The target is a CobQ/CobB/MinD/ParA nucleotide binding domain-containing protein: MIITFSHPKGGVGKSLLAFNYSVYCEKRENPIIIDLDGQHSISNFNKLRVAKSSLKPLNIKTFSSIDELANFLNNVSENQKIIIDTGGFDSSFNRVALTFADKIITPVSDNPVELMRLYDFSQILKEISAAAGRELKALIVLNRIHVSLKNNIVKEQFANVDNFIFLKSIVRDRAKIKYSVTDGLSVFDEKKSLKDSKANSELKELFKEINKI

The starting binder is a 124-residue nanobody: QVQLQESGGGLVQAGGSLRLSCTVSGRIHGAFSMGWFRQAAGKGREFVAAMRISDGTTYHTDSVKGRFTISKDSAKNTMYLQMNSLKPEDTAVYYCAHFLNLGSDLPEFIQVNWGQGTQVTVSS

Modelled complex:
């Protein structure tokens, strides 16, 4: 199972979700994480995890060439969970990660600049779908949404985009999600007395939805 | 690892036919294409024909269109290139390959693996 986290504008928001998902899956599925991010966000979070905790490190892989990445993804067992955190804008590495993906997870906020880039992303998915001879769809996750916002006009704006599927789960803008990684922790790793129960619940709901689809 | 082995090359007179075979050991993901490239003496490798594994869609370079046919025998894990109406300019080493086409905005195929090549010589 290959799960690719991708967004046309790269950033810590996508990598924060990918890191938390990787920790969520670690105990049951022992995932291999592929860090294609230009800032190496997940790799850096994992370095902090090793330095600042006694928790099991993530199994991170990096690749020096596109051919090595494509060969690895071709030869991996169907039973092995692979989680790929892509880089920023369109690149050959990102297109390989999308081409092999069983699920494409695309976190988006209500930021107008991020939303404008989603149209470009839809077009990239169409190009890859045509080249690969299979339909690629992005699972859109509303992420870092303001806590007071009940209805999301983002879903309405993209209702006619046929290669987007909006997930039901919504992740609000939560401080614990942003700052737990500074200690190499997911939101699930915090002690009960320090847990943000809302962040925990929102991410569990999202990750159950991702695994169920 | 995926291994590709070509066979079926040889010497043939102009107007003749050959069938090349590419036997695959290992699994190739459906996102790949399989196909044939050729290299004439003193020239670079050029694309000849390919089949997309996911749906069987075929592609041919213009100079071989209508003369060459690509096909697959899934039971034998073998791809074929049927070459008819051969011309002296078809003389080359023919390579089987598997590769990715990542879409129209990228200038090249990402080639992942080659066979060793088989010589085709077309005499006038």
């Amino acid at each position: 199972m290959i799960i690719t986290f991708s967004h046309p504008k790269g950033g810590v928001g996508k990598s924060l979700l990918a890191f938390n998902y990787s920790v969520y899956c670690e105990k049951r599925e022992n995932p291999i994480i592929i860090d294609l991010d230009g800032q190496h966000s997940i790799s850096n979070f994992n370095k902090l995890r090793v330095a600042k905790s006694s928790l099991k490190p993530l199994n991170i892989k990096t690749f020096s060439s596109i051919d090595e990445l494509a060969n690895f993804l071709n030869n991996v067992s169907e039973n092995q969970k692979i989680i790929i955190d892509t880089g920023g804008f369109d690149s050959s590495f990102n297109r390989v990660a999308l081409t092999f993906a069983d699920k494409i997870i695309t976190p988006v906020s209500d930021n107008p600049v991020e939303l404008m880039r989603l149209y470009d992303f839809s077009q990239i998915l169409k190009e890859i779908s045509a080249a690969a001879g299979r339909e690629l769809k992005a699972l859109i996750v509303l992420n870092r949404i303001h806590v007071s916002l009940k209805n999301n006009i983002v879903k309405e704006q993209f209702a006619n985009v046929d290669n987007f599927i909006f997930l039901k789960s919504i992740v609000r803008d939560r401080a614990k999600i942003k700052y737990s990684v500074t200690d190499g922790l997911s939101v699930f790793d915090e002690k009960k007395s320090l847990k943000d129960s809302k962040a925990n619940s929102e991410l569990k709901e999202l990750f159950k939805e991702i695994n169920k689809i | 690892q995926v291994q590709l082995q070509e066979s079926g090359g040889g010497l043939v007179q102009a107007g003749g036919s050959l069938r090349l075979s590419c036997t695959v050991s290992g699994r190739i993901h459906g996102a790949f294409s399989m196909g044939w490239f050729r290299q004439a003496a003193g020239k670079g490798r050029e694309f000849v024909a390919a089949m997309r594994i996911s749906d069987g869609t075929t592609y041919h370079t213009d100079s071989v269109k209508g003369r060459f046919t690509i096909s697959k025998d899934s039971a034998k894990n073998t791809m074929y290139l049927q070459m008819n109406s051969l011309k002296p300019e078809d003389t080359a080493v023919y390579y089987c390959a598997h590769f990715l086409n990542l879409g129209s905005d990228l200038p090249e195929f990402i080639q992942v693996n080659w066979g060793q090549g088989t010589q085709v010589t077309v005499s006038s």

The site is mostly helical. The binder's CDR1 loop meets target Asn74 and Phe100, CDR2 reaches a helix end around Ala130 to Gly133, and CDR3 lies over Ile66, Asn71, Ser92, Arg95, Val96 and Phe100. Numbering is sequential along each chain, with no antibody scheme.

Nothing here is measured: all structures and outcomes are computed. Each round makes one or more swaps in the working design, the best so far.

Does I28V/G30L/G103M improve binding, or is it a liability?

Result: It is a predicted liability, so the starting design stays. In CDR1, Val28 grazes target Asn74 as isoleucine does, while Leu30 loses glycine's light touch on Ala132. In CDR3, Met103 still skims target Arg95 and Ala131 but no longer Glu127. The added bulk buys no packing, though these faint contacts do not explain the loss.

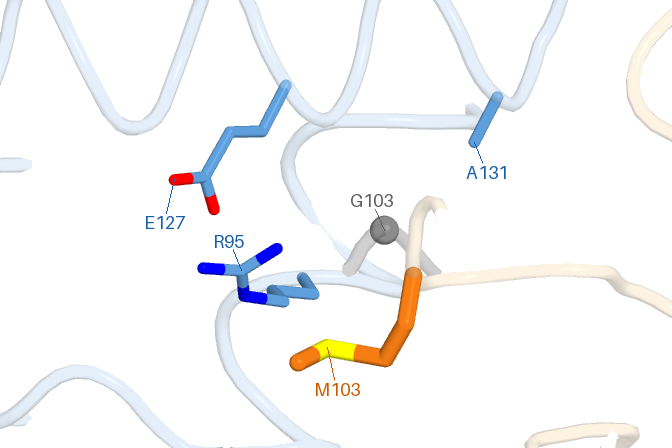
G103M near target Arg95, Glu127 and Ala131, with the old side chain gray, the new one orange and target residues blue. Here and below, any dashes link polar atoms that lie close in one sampled model; the description keeps to bonds found in a majority of the models.

Does the S54F variant hold onto the target as well as before?

Result: Yes, and even better in the model. Binder Ser54, in CDR2, hydrogen-bonds to the backbone of target Ala132; Phe54 instead rests against Arg134. Binder Asp55 gains contact with target Gly133, while binder Val112 leaves Asn71. An aromatic ring can lie along arginine's long side chain, which may be worth more than serine's bond. S54F joins the working design.

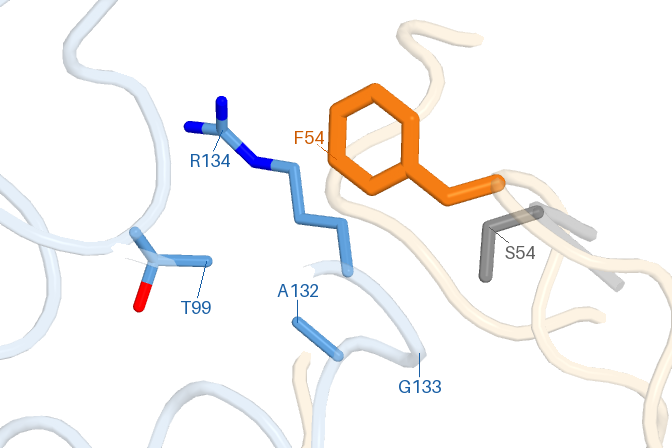
S54F with target Thr99, Ala132, Gly133 and Arg134.

Does the R52S variant bind more tightly or more loosely than the working design?

Result: Far more loosely, by prediction, and it is dropped. Arg52 in CDR2 hydrogen-bonds to the backbone of target Ala130 and Ala131 and lies against Ala132 and Gly133. With serine, the binder cannot be placed reliably. Arginine suits the exposed carbonyls at a helix end, and serine is probably too short to reach them.

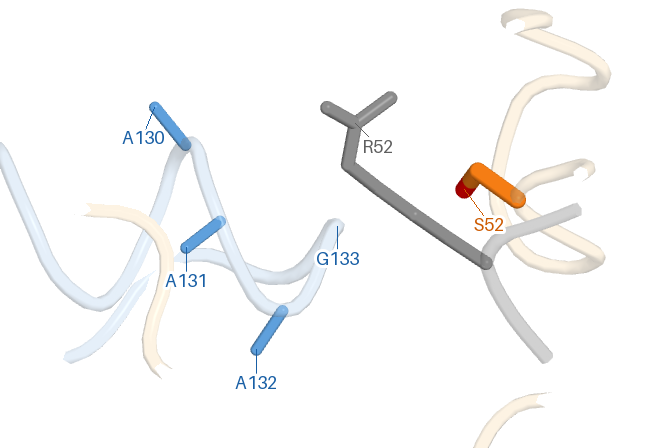
R52S laid onto the earlier design's pose, beside target Ala130 to Gly133.

What does F32L/D55E/S104N do to affinity?

Result: It sharply lowers predicted affinity. Beforehand, binder Phe32 sits against target Asn74 and Phe100, binder Asp55 meets Gly133, and binder Ser104 brushes Arg95 and Glu127. The variant has no dependable binding arrangement and is set aside. Losing the aromatic ring is a plausible cause, but the three swaps cannot be separated.

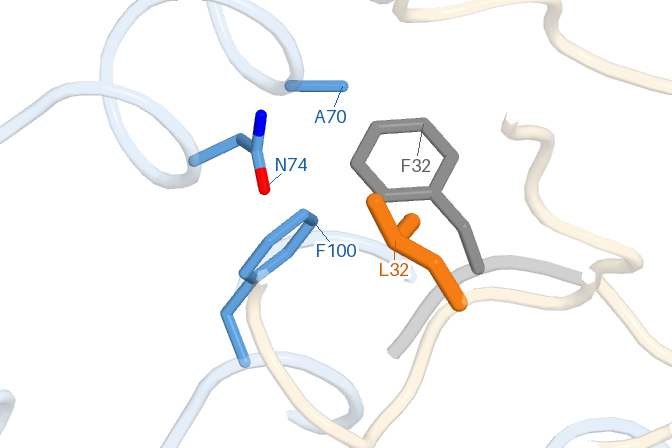
F32L with target Ala70, Asn74 and Phe100.

Does the L102F variant bind more tightly than the working design?

Result: No; modelled binding is much weaker. Leu102 in CDR3 nestles among target Ser92, Arg95 and Val96, and its backbone hydrogen-bonds to Arg95. With phenylalanine, the binder's position becomes uncertain. The larger, rigid ring may not fit against this helix, so leucine stays.

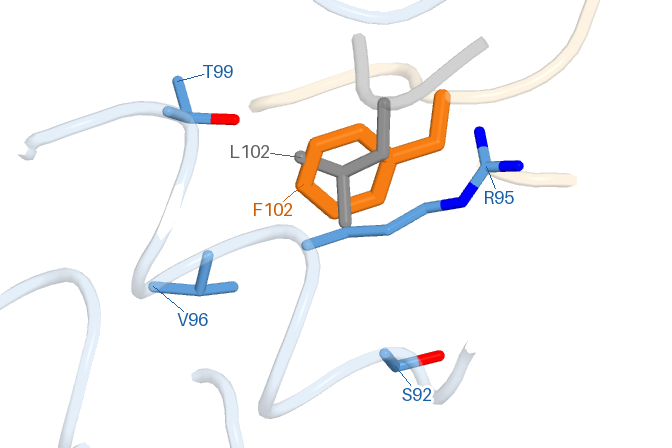
L102F with target Ser92, Arg95, Val96 and Thr99.

Is F32Y a help to binding or a liability?

Result: It is a serious liability in the prediction and is not kept. Binder Phe32 contacts target Asn74 and Phe100, whereas the tyrosine variant yields no trustworthy complex. Only a hydroxyl is added, suggesting that this spot lacks either room or a hydrogen-bond partner for it.

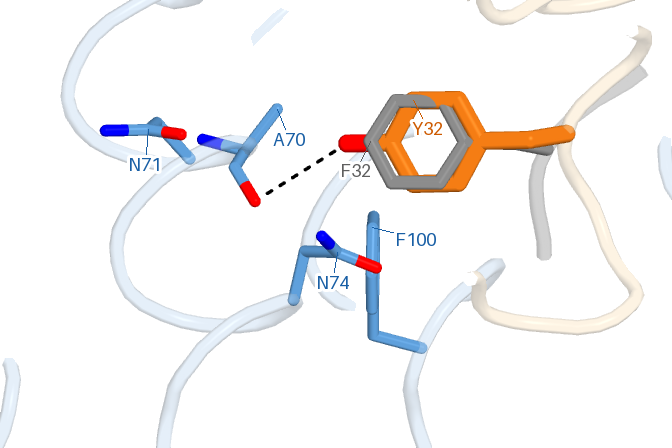
F32Y with target Ala70, Asn71, Asn74 and Phe100.

Does the R27E/D105E/L106G variant keep its hold on the target?

Result: It is expected to hold less well, and the working design stands. Binder Arg27 hydrogen-bonds with target Asn74, which Glu27 only grazes. In CDR3, Glu105 escapes aspartate's like-charge approach to target Glu127, but Gly106 gives up leucine's packing against Arg95. The lost contacts may outweigh any relief from repulsion.

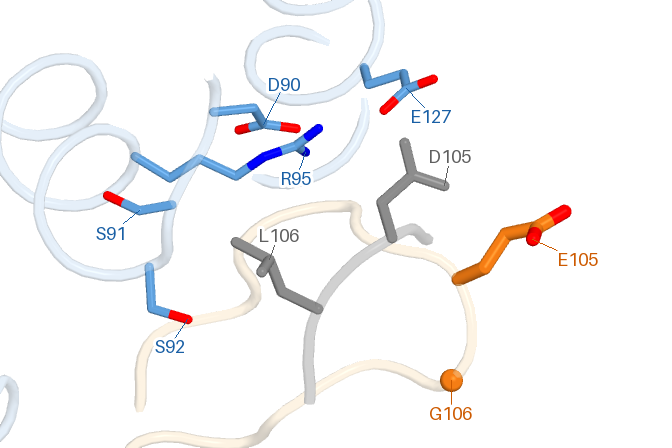
D105E/L106G with target Asp90, Ser91, Ser92, Arg95 and Glu127.

Is binding tighter or looser with R27Q/P107S/I110H?

Result: Looser, according to the model, so none is kept. Binder Gln27 loses arginine's hydrogen bonds with target Asn74. Binder position 107 makes no lasting contact either way, and His110 meets target Ile66 as isoleucine does. The like-charge contact between binder Asp105 and target Glu127 also disappears. The missing bonds, a more polar partner for Ile66 or a floppier loop without proline could each contribute.

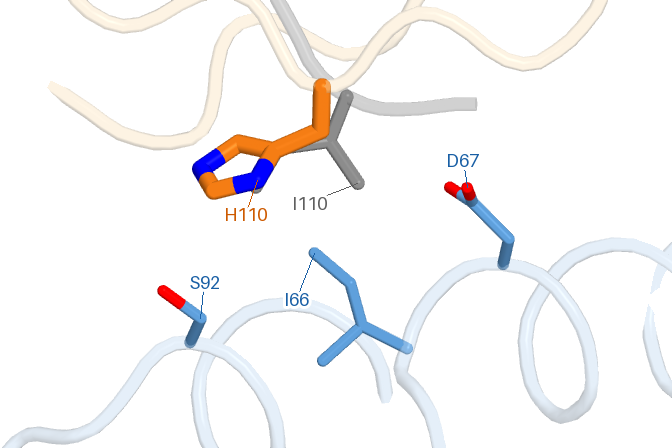
I110H with target Ile66, Asp67 and Ser92.

How does R27S/H29I/D105H affect affinity?

Result: Computed affinity falls steeply, and the swaps are discarded. In the working design, Arg27 and His29 both hydrogen-bond with target Asn74, His29 also presses against Asn74 and Phe100, and binder Asp105 lies near target Glu127. The variant cannot be positioned with confidence. Disturbing CDR1 may be the cause, although D105H cannot be cleared.

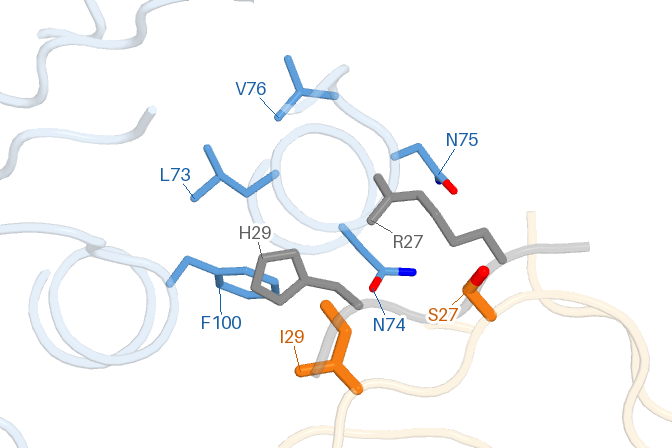
R27S/H29I with target Leu73 to Val76 and Phe100.

Does N101R/D105E/L106F give tighter binding than the working design?

Result: Yes, predicted binding is tighter, and all three CDR3 swaps carry forward. Where Leu106 meets only target Arg95, Phe106 spreads across Asp90, Ser91, Ser92 and Arg95. Binder Arg101 just brushes target Ala131, against which asparagine packs. Binder Glu105 trades one acidic neighbor, target Glu127, for another, Asp90. The ring's broader footprint is an appealing explanation, but L106F is not tested alone.

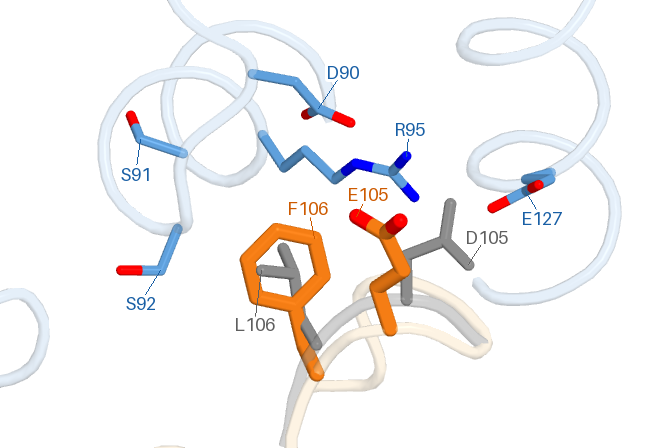
D105E/L106F with target Asp90, Ser91, Ser92, Arg95 and Glu127.

Does E108L improve binding or hinder it?

Result: It hinders modelled binding and is left out. Neither glutamate nor leucine at this CDR3 position touches the target consistently. Elsewhere, binder Arg52 loses its hydrogen bond to target Ala131 and its packing against Ala132. The effect seems indirect, perhaps a shift in how the loops sit.

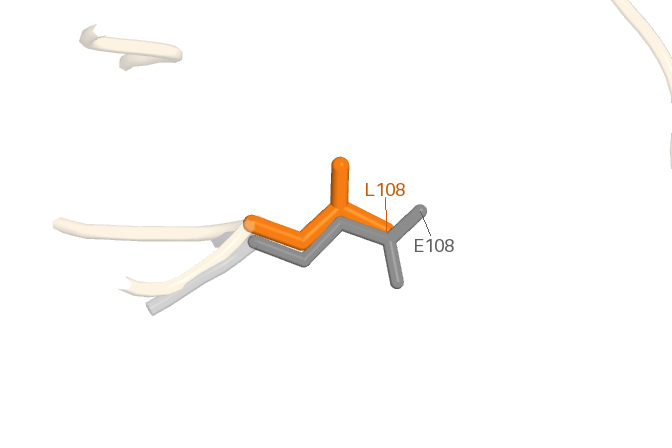
E108L, with no target residue close enough to be drawn.

Does the A31L variant hold on as well as the working design?

Result: No, its predicted hold is far poorer, so alanine stays. Ala31 in CDR1 fits against target Thr99 and Phe100. Leucine keeps both and reaches Arg134, and binder Phe32 gains target Ala70. However, binder Phe54 loses Arg134 and binder Asp55 loses Gly133. The larger side chain may crowd CDR2 off this target loop, making its new contacts a poor trade.

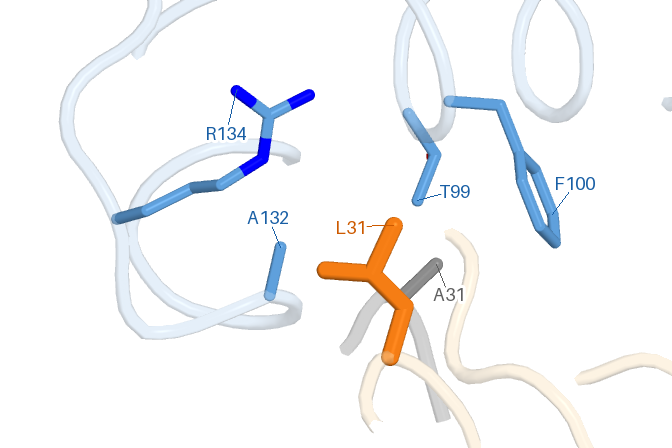
A31L with target Thr99, Phe100, Ala132 and Arg134.

Does R101A tighten or loosen binding?

Result: It loosens binding in the calculation, and binder Arg101 is retained. Arginine and alanine both make only glancing contact with target Ala131, so the contacts do not account for the difference.

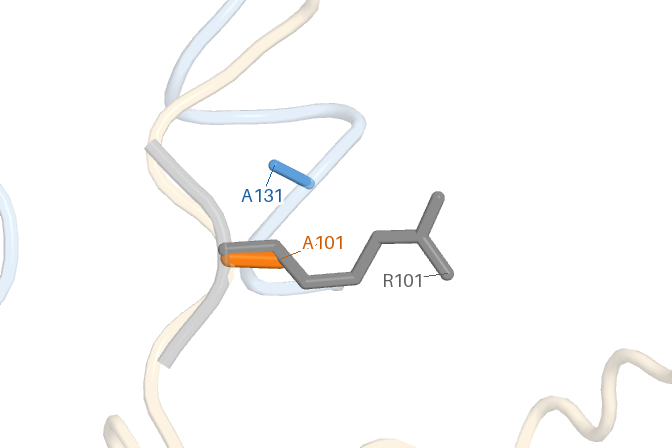
R101A with target Ala131.

What does H29F do to the binder's affinity?

Result: It greatly lowers expected affinity and is rejected. His29 in CDR1 lies against target Asn74 and Phe100, with a backbone hydrogen bond to Asn74. No reliable placement emerges with phenylalanine. Histidine's smaller, polar ring may suit this partly polar patch, a reading that also fits the round containing H29I.

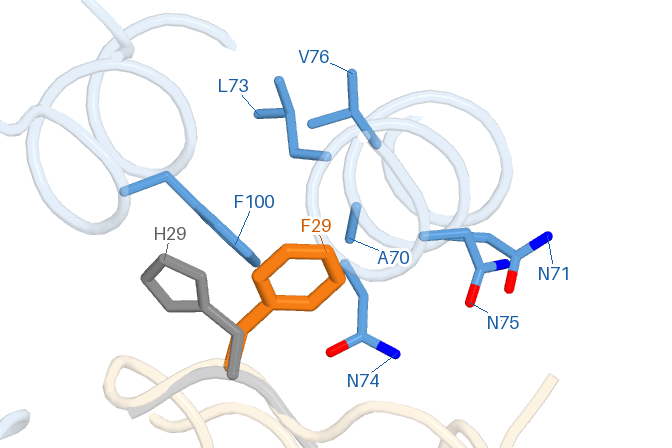
H29F laid onto the earlier design's pose, with target residues including Asn74 and Phe100.

Does the F54S/E108L/V112L variant bind more tightly than the working design?

Result: No; predicted binding is far weaker, and the swaps are dropped. Binder Ser54 regains its bond to the backbone of target Ala132 but loses phenylalanine's packing against Ala132 and Arg134. Binder Leu112 reaches target Asn71, unlike valine, while position 108 still has no stable contact. Elsewhere, binder His29, Ala31 and Asp55 lose packing against target Asn74, Phe100 and Gly133 respectively, and binder Glu105 nears the like-charged target Glu127. Earlier single swaps suggest that both F54S and E108L contribute.

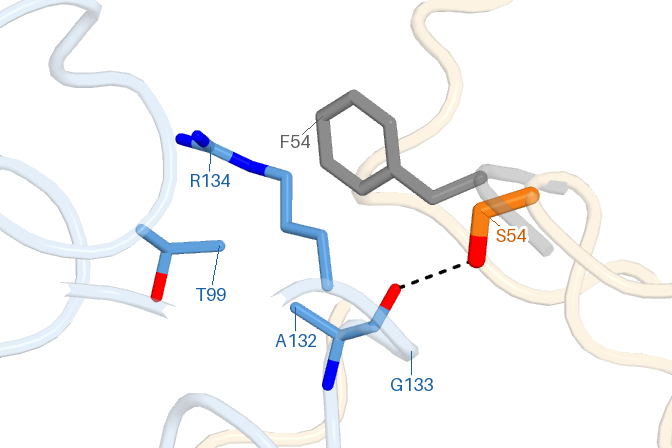
F54S with target Thr99, Ala132, Gly133 and Arg134.

The best design overall carries S54F/N101R/D105E/L106F: QVQLQESGGGLVQAGGSLRLSCTVSGRIHGAFSMGWFRQAAGKGREFVAAMRIFDGTTYHTDSVKGRFTISKDSAKNTMYLQMNSLKPEDTAVYYCAHFLRLGSEFPEFIQVNWGQGTQVTVSS

It is predicted to bind far better than the start, with moderate confidence in its modelled interface.

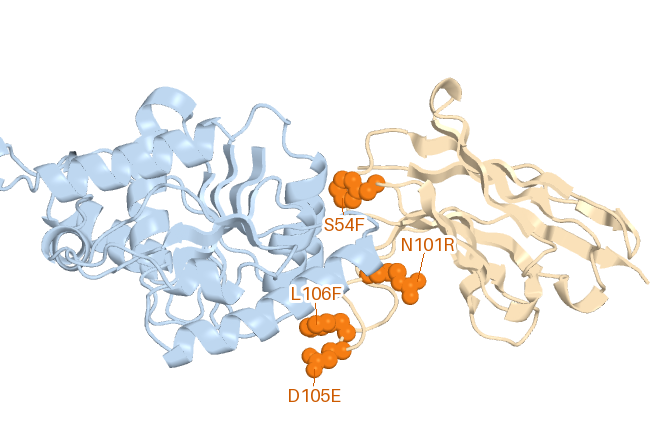
The final complex, with the target pale blue, the binder pale orange and side chains that differ from the start as orange spheres.

The predictions favor a binder that covers three patches. Around target Asn74, Thr99 and Phe100, they favor CDR1 as it begins: histidine at 29, a small alanine at 31 and phenylalanine at 32. Arg27 also looks useful, though it is only ever changed alongside other residues.

At target Ala130 to Arg134, they favor a long hydrogen-bond donor, Arg52, and an aromatic ring, Phe54, in CDR2. Along target Asp90 to Val96, they favor leucine at CDR3 position 102 and probably a broad ring at 106. Binder Arg101 and Glu108 are also preferred to the replacements tried, despite little direct contact.

The predictions argue against enlarging binder residues 29, 31, 32 or 102, or putting serine at 52 or 54. Added bulk appears to pay at 54 and perhaps 106, where a ring can reach the target's loops, and to cost where the binder already fits closely against its helices.